Tuning a nanobody against a Carboxydothermus nucleotidyltransferase domain protein

Target sequence: MVPYSEKDIIEQREWLKKRQKRQEEEQKILREEALSKAQEIAEFIREKYGVKDVYLFGSLADENAFFTPISDIDIFIAGKIEGSFFKLVAECVDLAVPFQVHIVLEEDAPASLVEKVYREGKKL

Starting nanobody: EVQLVESGGGLVQPGGSLRLSCAASGFTSGIYYVAWFRQAPGKEREGVSGIDLSGGSTYYADSVKGRFTISSDNAKNTVYLQMNSLRPEDTAVYYCARFRVEINGGSVRVLKPYWGKGTLVTVSS

This is the structural model for those sequences.
């Protein structure tokens, strides 16, 4: 085992600082990209499926939550849609690439989730 | 090893027919949607048709209704797209996508989709 010098300790600490700053910037960019996708999805749903309001919920709606490459874009659709929900889901998957998507219809959603979305969600 | 392989593309005259196949292997058990998308040069990829493998529900883009039929053979893990009365505007690379989904009432969470490499369909005189 090679003993650490003072120079080695300083270099390791500087490397860790650079790594942390890079990771924070990458997470910020990722979150911004996901928010842009969420807005595009909301506009699509409103225009094609006759929906008035679409909400963002989950980690992307919470500025303090972690957002990672495997996190969902969580979309809540208020009211009813015109047409096929299956088709809507498939189209949203394509729009969401490379992110995963979680889509909830109000009419079939648990009441506690509906209340939480209207209280804490972000209208898109 | 997960594989999703399209086949059946080719050159066909207007009014002709082609049958595309999307064969899946190596997928875990679960609920899956399968959808065909297409992309013509210089255009955005668009949805064509889809099938819910668990419930059998289907959908079609307005531009292909009455001409295209999606079906599945669960024993072969294969989804088909029968394309009749083909037109020059149907020329595109056709992609099969397979989505594992988690369904709870009106909540659908889509896990990372698997995409095929695509098969070229050319409709020309």
């Amino acid at each position: 085992m090679v003993p650490y010098s003072e120079k080695d300790i300083i270099e390791q600490r500087e490397w860790l600082k650079k790594r942390q700053k890079r990771q924070e910037e990458e997470q910020k960019i990722l979150r911004e990209e996901a928010l842009s996708k969420a807005q595009e999805i909301a506009e699509f749903i409103r225009e094609k499926y006759g929906v008035k309001d679409v909400y963002l919920f989950g980690s992307l709606a919470d500025e303090n939550a972690f957002f990672t490459p495997i996190s969902d874009i969580d979309i809540f659709i208020a009211g009813k849609i015109e047409g096929s929900f299956f088709k809507l889901v498939a189209e949203c998957v394509d729009l969401a690439v490379p992110f995963q998507v979680h889509i909830v219809l109000e009419e079939d959603a648990p009441a506690s989730l509906v209340e939480k979305v209207y209280r804490e969600g972000k209208k898109l | 090893e997960v594989q999703l392989v399209e086949s059946g593309g080719g050159l066909v005259q207007p009014g002709g027919s082609l049958r595309l196949s999307c064969a899946a292997s190596g997928f875990t058990s679960g609920i899956y949607y399968v959808a065909w998308f297409r992309q013509a040069p210089g255009k955005e990829r668009e949805g064509v048709s889809g099938i819910d493998l668990s419930g059998g529900s289907t959908y079609y883009a307005d531009s292909v209704k009455g001409r295209f039929t999606i079906s599945s053979d669960n024993a072969k893990n294969t989804v088909y797209l029968q394309m009749n009365s083909l037109r020059p505007e149907d020329t595109a690379v056709y992609y099969c996508a397979r989505f594992r989904v988690e369904i709870n009432g009106g909540s659908v969470r889509v896990l990372k989709p698997y995409w095929g490499k695509g098969t070229l369909v050319t409709v020309s005189s």

The site on this nucleotidyltransferase domain protein combines a helix, carrying Phe86, Ala90, Val93 and Asp94, with a strand from Gln100 to Leu105. The binder's CDR3 pairs with the strand, backbone to backbone, while residues from all three CDRs and the framework meet the helix.

All structures and binding effects here are computed, not measured. Numbering is sequential along each chain, with no antibody scheme. Every mutation is in the binder, and each variant is compared with its parent, the best design so far.

1. What does V108Y do, given that binder Val108 touches target Phe85 and Val89 and pairs with the backbone of Ile103? Predicted affinity decreases sharply, and no reliable binding pose emerges. A tyrosine ring is probably too large for this space between helix and strand.

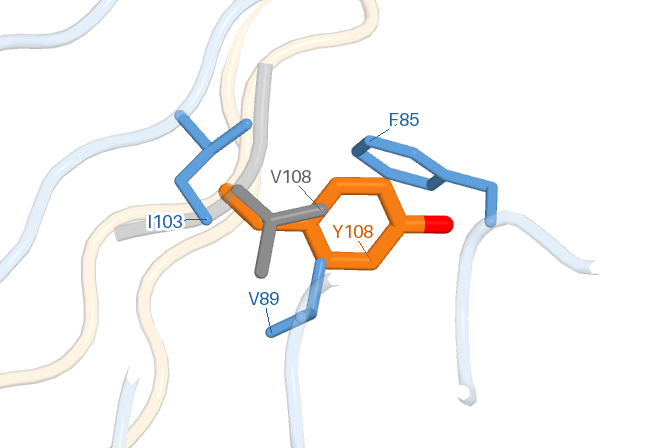
V108Y, with the old side chain gray, the new one orange, and target Phe85, Val89 and Ile103 blue. Throughout, dashed lines are the polar contacts of just the one model drawn; the text counts only contacts that most of the models share.

2. How does R109Y fare, replacing an arginine that forms a salt bridge with target Asp72 and rests against His102? There is a large decrease in predicted affinity, and the binder cannot be placed with confidence. Losing the positive charge opposite the aspartate is a plausible cause.

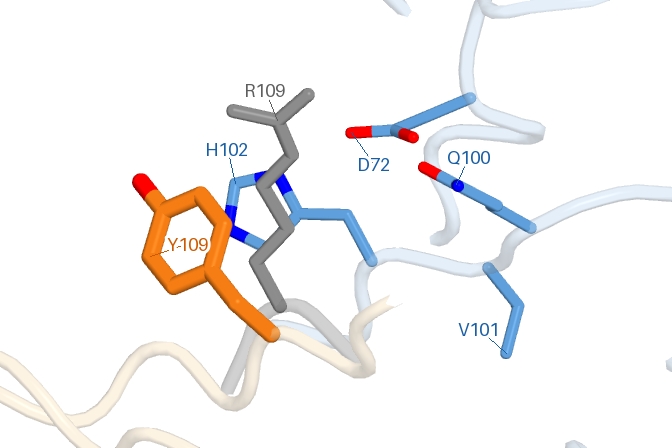
R109Y beside target Asp72, Gln100, Val101 and His102.

3. What if G106R, at a glycine paired with the backbone of target Leu105, accompanies R109H, at the arginine facing target Asp72 and His102? Predicted affinity decreases steeply, leaving the pose uncertain. Arginine may crowd the glycine's position, and mostly neutral histidine is a poor salt-bridge partner, but their effects cannot be separated.

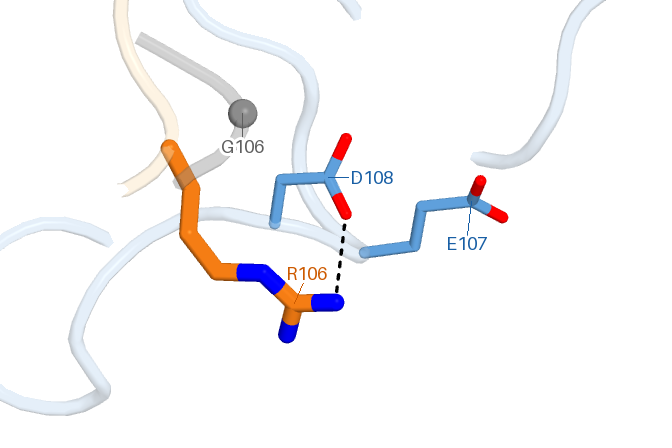
G106R near target Glu107 and Asp108.

4. Binder Tyr59 lies against target Phe86, Lys87 and Ala90, so what follows from Y59W? Predicted affinity increases, and this variant becomes the parent. Tryptophan meets the same residues, and its broader ring probably covers them better. Binder Phe37 also gains contact with target Ala90, and binder Trp115 with target Asp94.

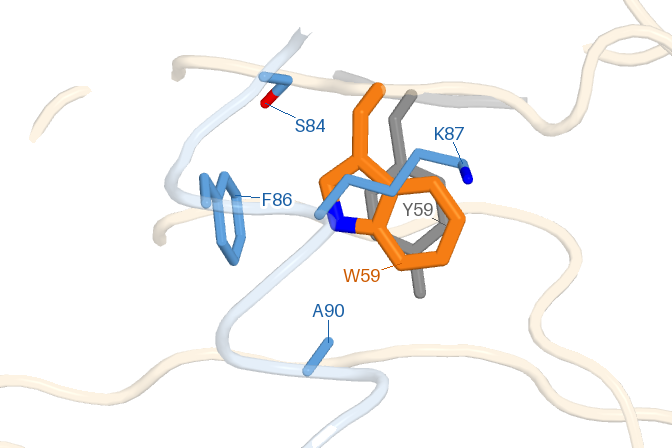
Y59W with target Ser84, Phe86, Lys87 and Ala90.

5. What comes of D52E with W59H, where both old residues touch target Phe86 and the tryptophan also covers Lys87 and Ala90? The pair greatly decreases predicted affinity. Binder Glu52 finds no stable contact, His59 trades target Phe86 for Glu91, and binder Arg45 loses its salt bridge to target Asp94. Uncovering the target's phenylalanine may be costly, though either mutation could be responsible.

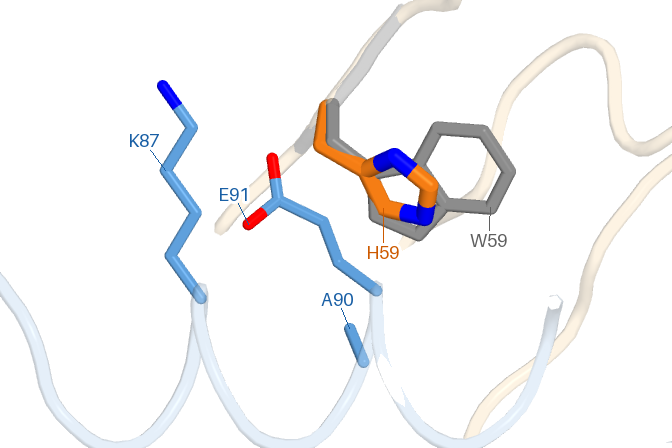
W59H with target Lys87, Ala90 and Glu91, the old binder overlaid on the new pose.

6. Does F99L matter, when binder Phe99 sits on target Ala90 and Val93? Predicted affinity decreases. Leucine keeps those contacts, but binder Lys112 loses a backbone hydrogen bond to target Gln100, and binder Trp115 leaves target Val97. The cost may lie in these nearby shifts.

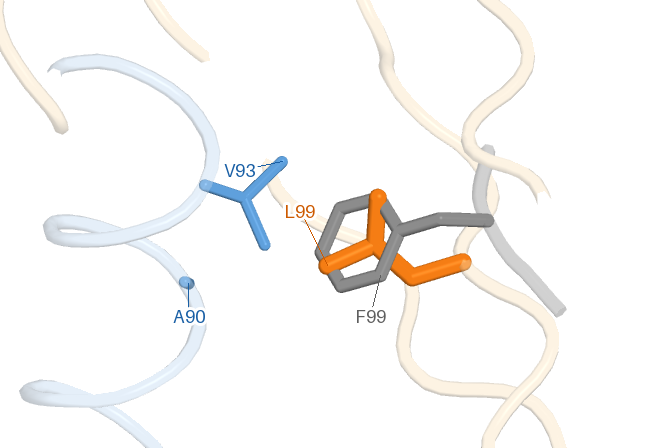
F99L facing target Ala90 and Val93.

7. In this parent, binder Gly106 makes backbone hydrogen bonds with target Leu105 and Asp108. What does G106I bring? A large decrease in predicted affinity follows. Isoleucine touches target Asp108, Ala109 and Pro110, but the backbone bonds disappear, suggesting that a side chain here prevents close pairing.

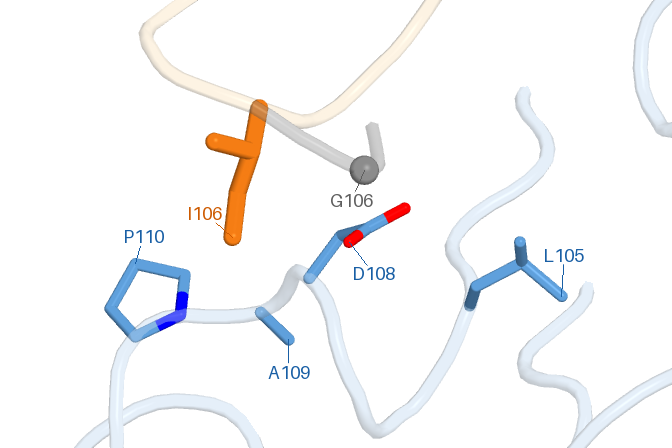
G106I among target Leu105, Asp108, Ala109 and Pro110.

8. What happens with P113S, at a proline resting on target Val93? Predicted affinity increases, and the mutation is carried forward. Serine only grazes that valine, while binder Lys112 and Trp115 lose their links to target Gln100 and Val97, respectively. The contacts do not explain the gain; removing proline's backbone constraint may help the loop settle.

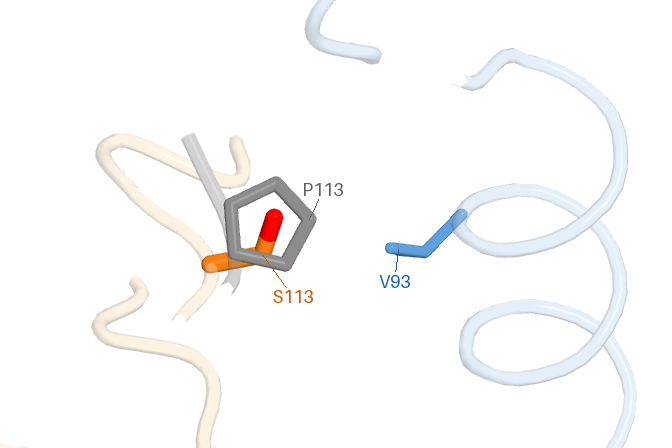
P113S next to target Val93.

9. How do W59Y and R109N act together, replacing the tryptophan on target Phe86, Lys87 and Ala90 and the arginine bonded to target Asp72 and His102? Predicted affinity decreases sharply. Tyrosine keeps the helix contacts, and asparagine still touches the histidine, but the salt bridge and hydrogen bond are gone. Both the smaller ring and the missing charge may contribute.

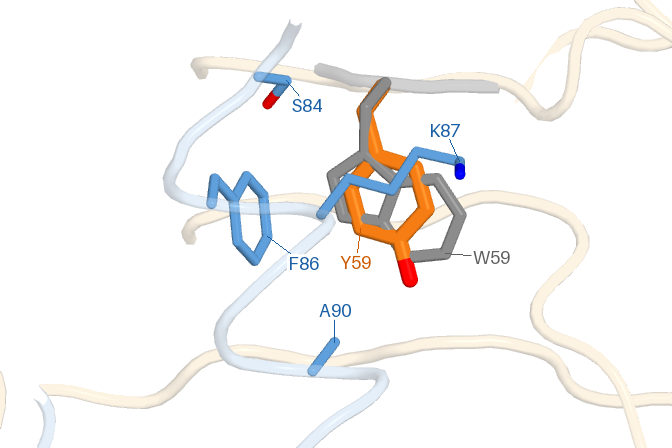
W59Y with target Ser84, Phe86, Lys87 and Ala90.

10. With binder Ser113 in place, what does F99L do at the phenylalanine on target Ala90 and Val93? Predicted affinity is essentially unchanged, so the parent stays. Leucine holds the same contacts, and binder Trp115 regains target Val97. The effect of this mutation apparently depends on the surrounding loop.

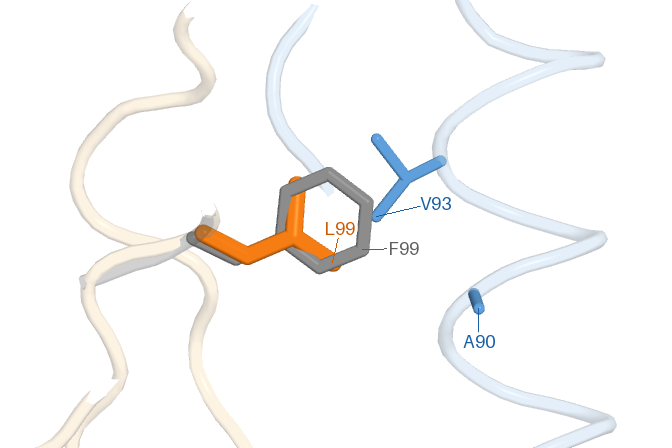
F99L beside target Ala90 and Val93.

11. What about F99S, at that same phenylalanine, plus G105Q, at a glycine that just brushes target Asp108? Together they increase predicted affinity, and both enter the parent. Binder Ser99 scarcely reaches target Val93, while binder Gln105 hydrogen-bonds to the backbone of target Asp108 and leans on Pro110. Among other shifts, binder Ser113 gains a backbone hydrogen bond to target Gln100, and binder Gly106 loses its bond to target Asp108. Glutamine's reach may help, but neither mutation is tested alone.

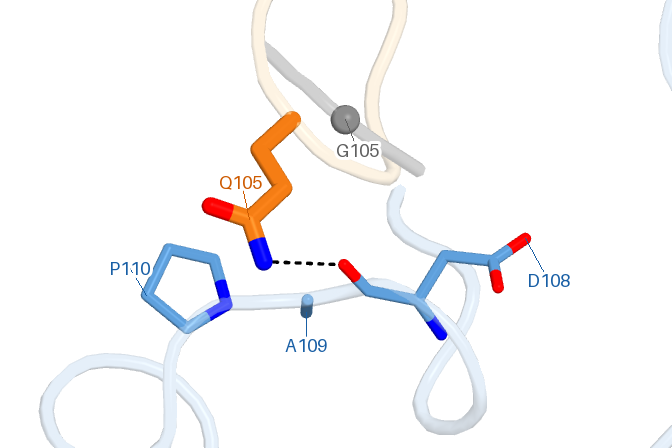
G105Q with target Asp108, Ala109 and Pro110.

12. What results from Y33M, at a tyrosine on target Phe86, with Q105K, at the glutamine on target Asp108 and Pro110? Predicted affinity holds about level, and neither is kept. Lysine makes little contact, whereas methionine touches target Phe86 and Val89, and binder Ile103 and Val108 also reach that phenylalanine. Gains on the helix may offset the lost hydrogen bond.

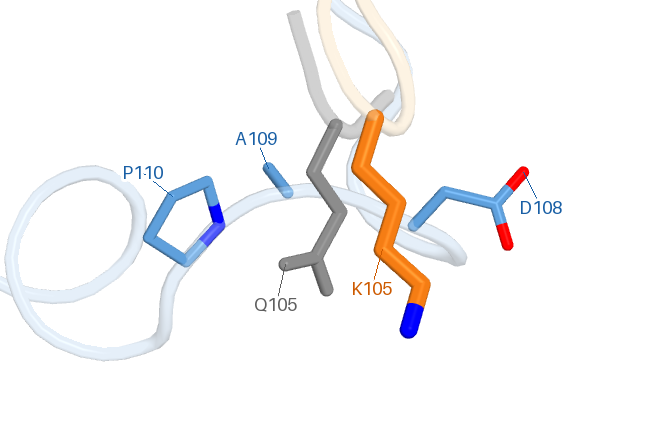
Q105K near target Asp108, Ala109 and Pro110.

13. How does Q105F alone compare, replacing the glutamine bonded to target Asp108? It decreases predicted affinity. The ring only skims target Asp108, Ala109 and Pro110, and its inability to replace the amide's hydrogen bond is a likely reason.

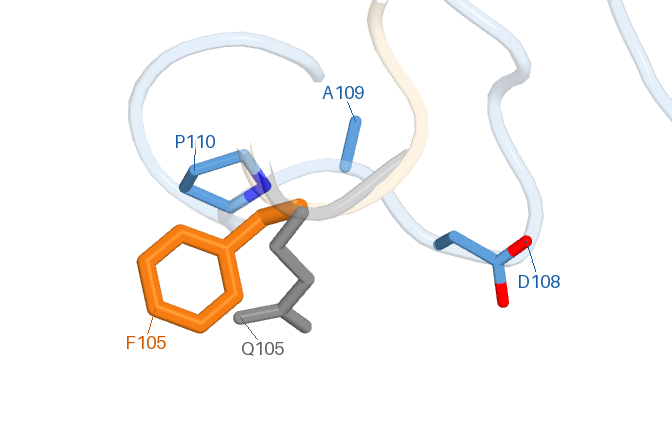
Q105F near target Asp108, Ala109 and Pro110.

14. Binder Val108 now touches target Val89 and pairs with Ile103. What is the effect of V108L? Predicted affinity decreases greatly. Leucine keeps both interactions and adds target Phe85, but binder Gln105 loses its bond to target Asp108. As with tyrosine, extra bulk may displace the loop.

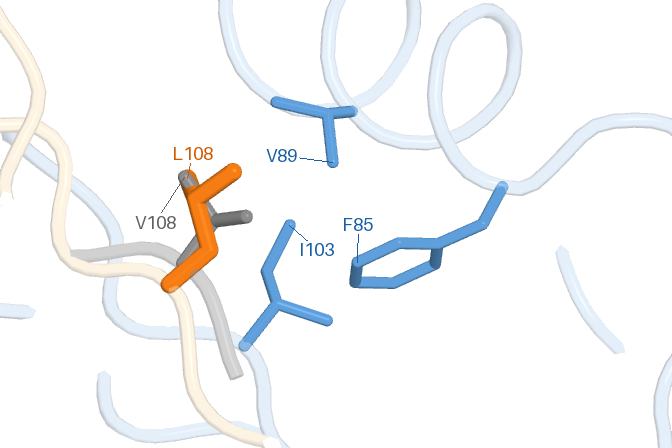
V108L with target Phe85, Val89 and Ile103.

15. Does T58V make a difference, at a threonine in marginal contact with target Phe86? Predicted affinity stays about the same, and the parent is retained. Valine is equally peripheral, which probably explains why swapping a hydroxyl for a methyl matters little.

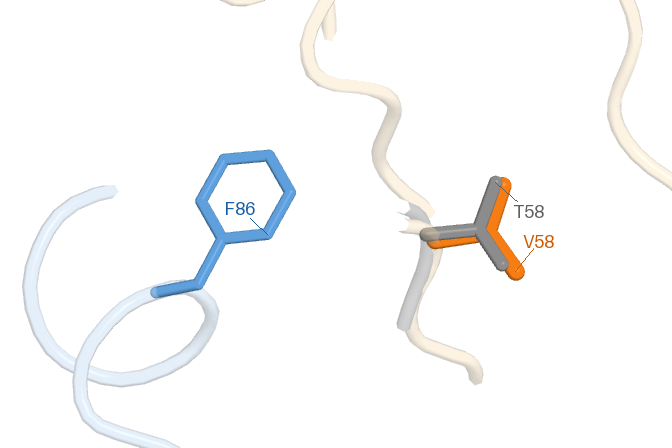
T58V near target Phe86.

16. What follows from I51V, at a residue hardly touching target Phe86, with G106K, at the glycine paired with target Leu105? The decrease in predicted affinity is large. Valine remains peripheral, while lysine meets target Asp108 and gives up the backbone pairing; binder Gln105 loses its hydrogen bond too. This resembles G106I, although a contribution from I51V cannot be excluded.

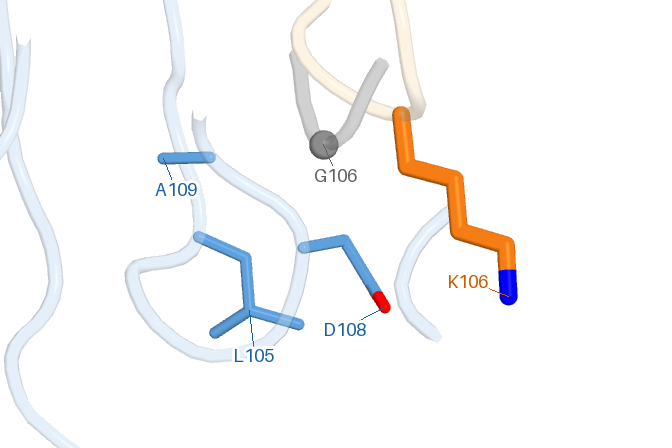
G106K with target Leu105, Asp108 and Ala109.

17. How does Q105Y, at the glutamine on target Asp108 and Pro110, combine with V110Q, at a valine that touches target Val93 and Val101 and pairs with the latter's backbone? Predicted affinity decreases steeply, with no dependable pose. A polar amide in a hydrophobic spot may compound the loss of the original glutamine's bond, but their shares are unknown.

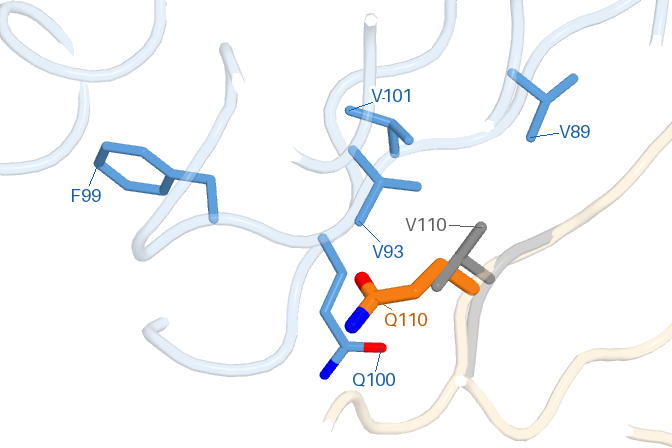
V110Q among target Val89, Val93, Phe99, Gln100 and Val101.

18. Binder Gly50 is only just within reach of target Phe86, so what does G50V do? It sharply decreases predicted affinity. Valine contacts target Phe86 and Ala90, but binder Phe37 and Trp59 lose the alanine, and binder Ser57 loses the phenylalanine. The new side chain seems to wedge its neighbors off the helix.

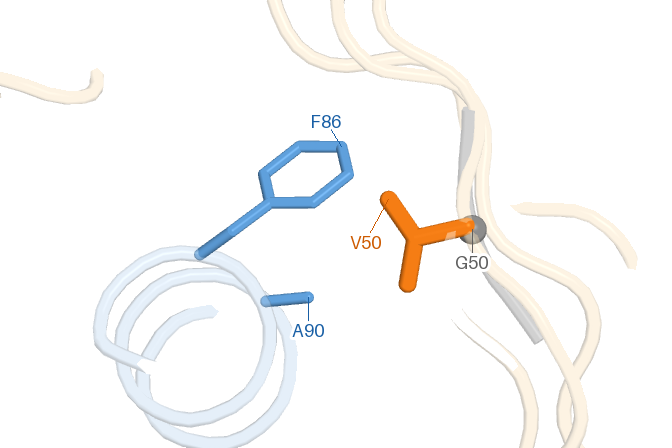
G50V facing target Phe86 and Ala90.

The best design overall is variant 11, carrying Y59W, F99S, G105Q and P113S. Its predicted affinity is far above the start's, and its interface is modelled with confidence.

Final nanobody: EVQLVESGGGLVQPGGSLRLSCAASGFTSGIYYVAWFRQAPGKEREGVSGIDLSGGSTWYADSVKGRFTISSDNAKNTVYLQMNSLRPEDTAVYYCARSRVEINQGSVRVLKSYWGKGTLVTVSS

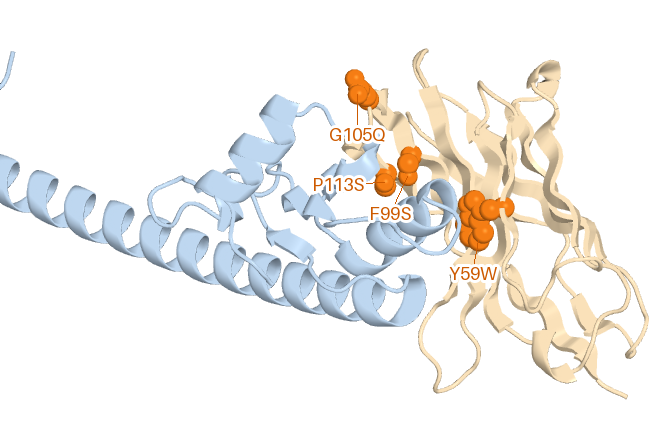
The final complex, with the target pale blue, the binder pale orange and the mutated side chains as orange spheres.

On the target helix, the predictions favor broad aromatic cover: tryptophan at binder position 59 over target Phe86, Lys87 and Ala90, with glycine at binder position 50 leaving room. Binder Tyr33, Asp52 and Ser57 also surround target Phe86, while binder Phe37, Trp115 and positively charged Arg45 meet target Asp94.

Along the target strand, they favor close backbone pairing, with binder Gly106, compact hydrophobic Val108 and Val110, and Arg109 reaching target Asp72 and His102. Serine is preferred to proline at binder position 113, and hydrogen-bonding Gln105 is favored in company with Ser99.

The predictions argue against added bulk at binder positions 50, 106 and 108, an aromatic ring at 105, and loss of the arginine at 109. A new contact tends not to pay when it disturbs backbone pairing or a neighbor's packing.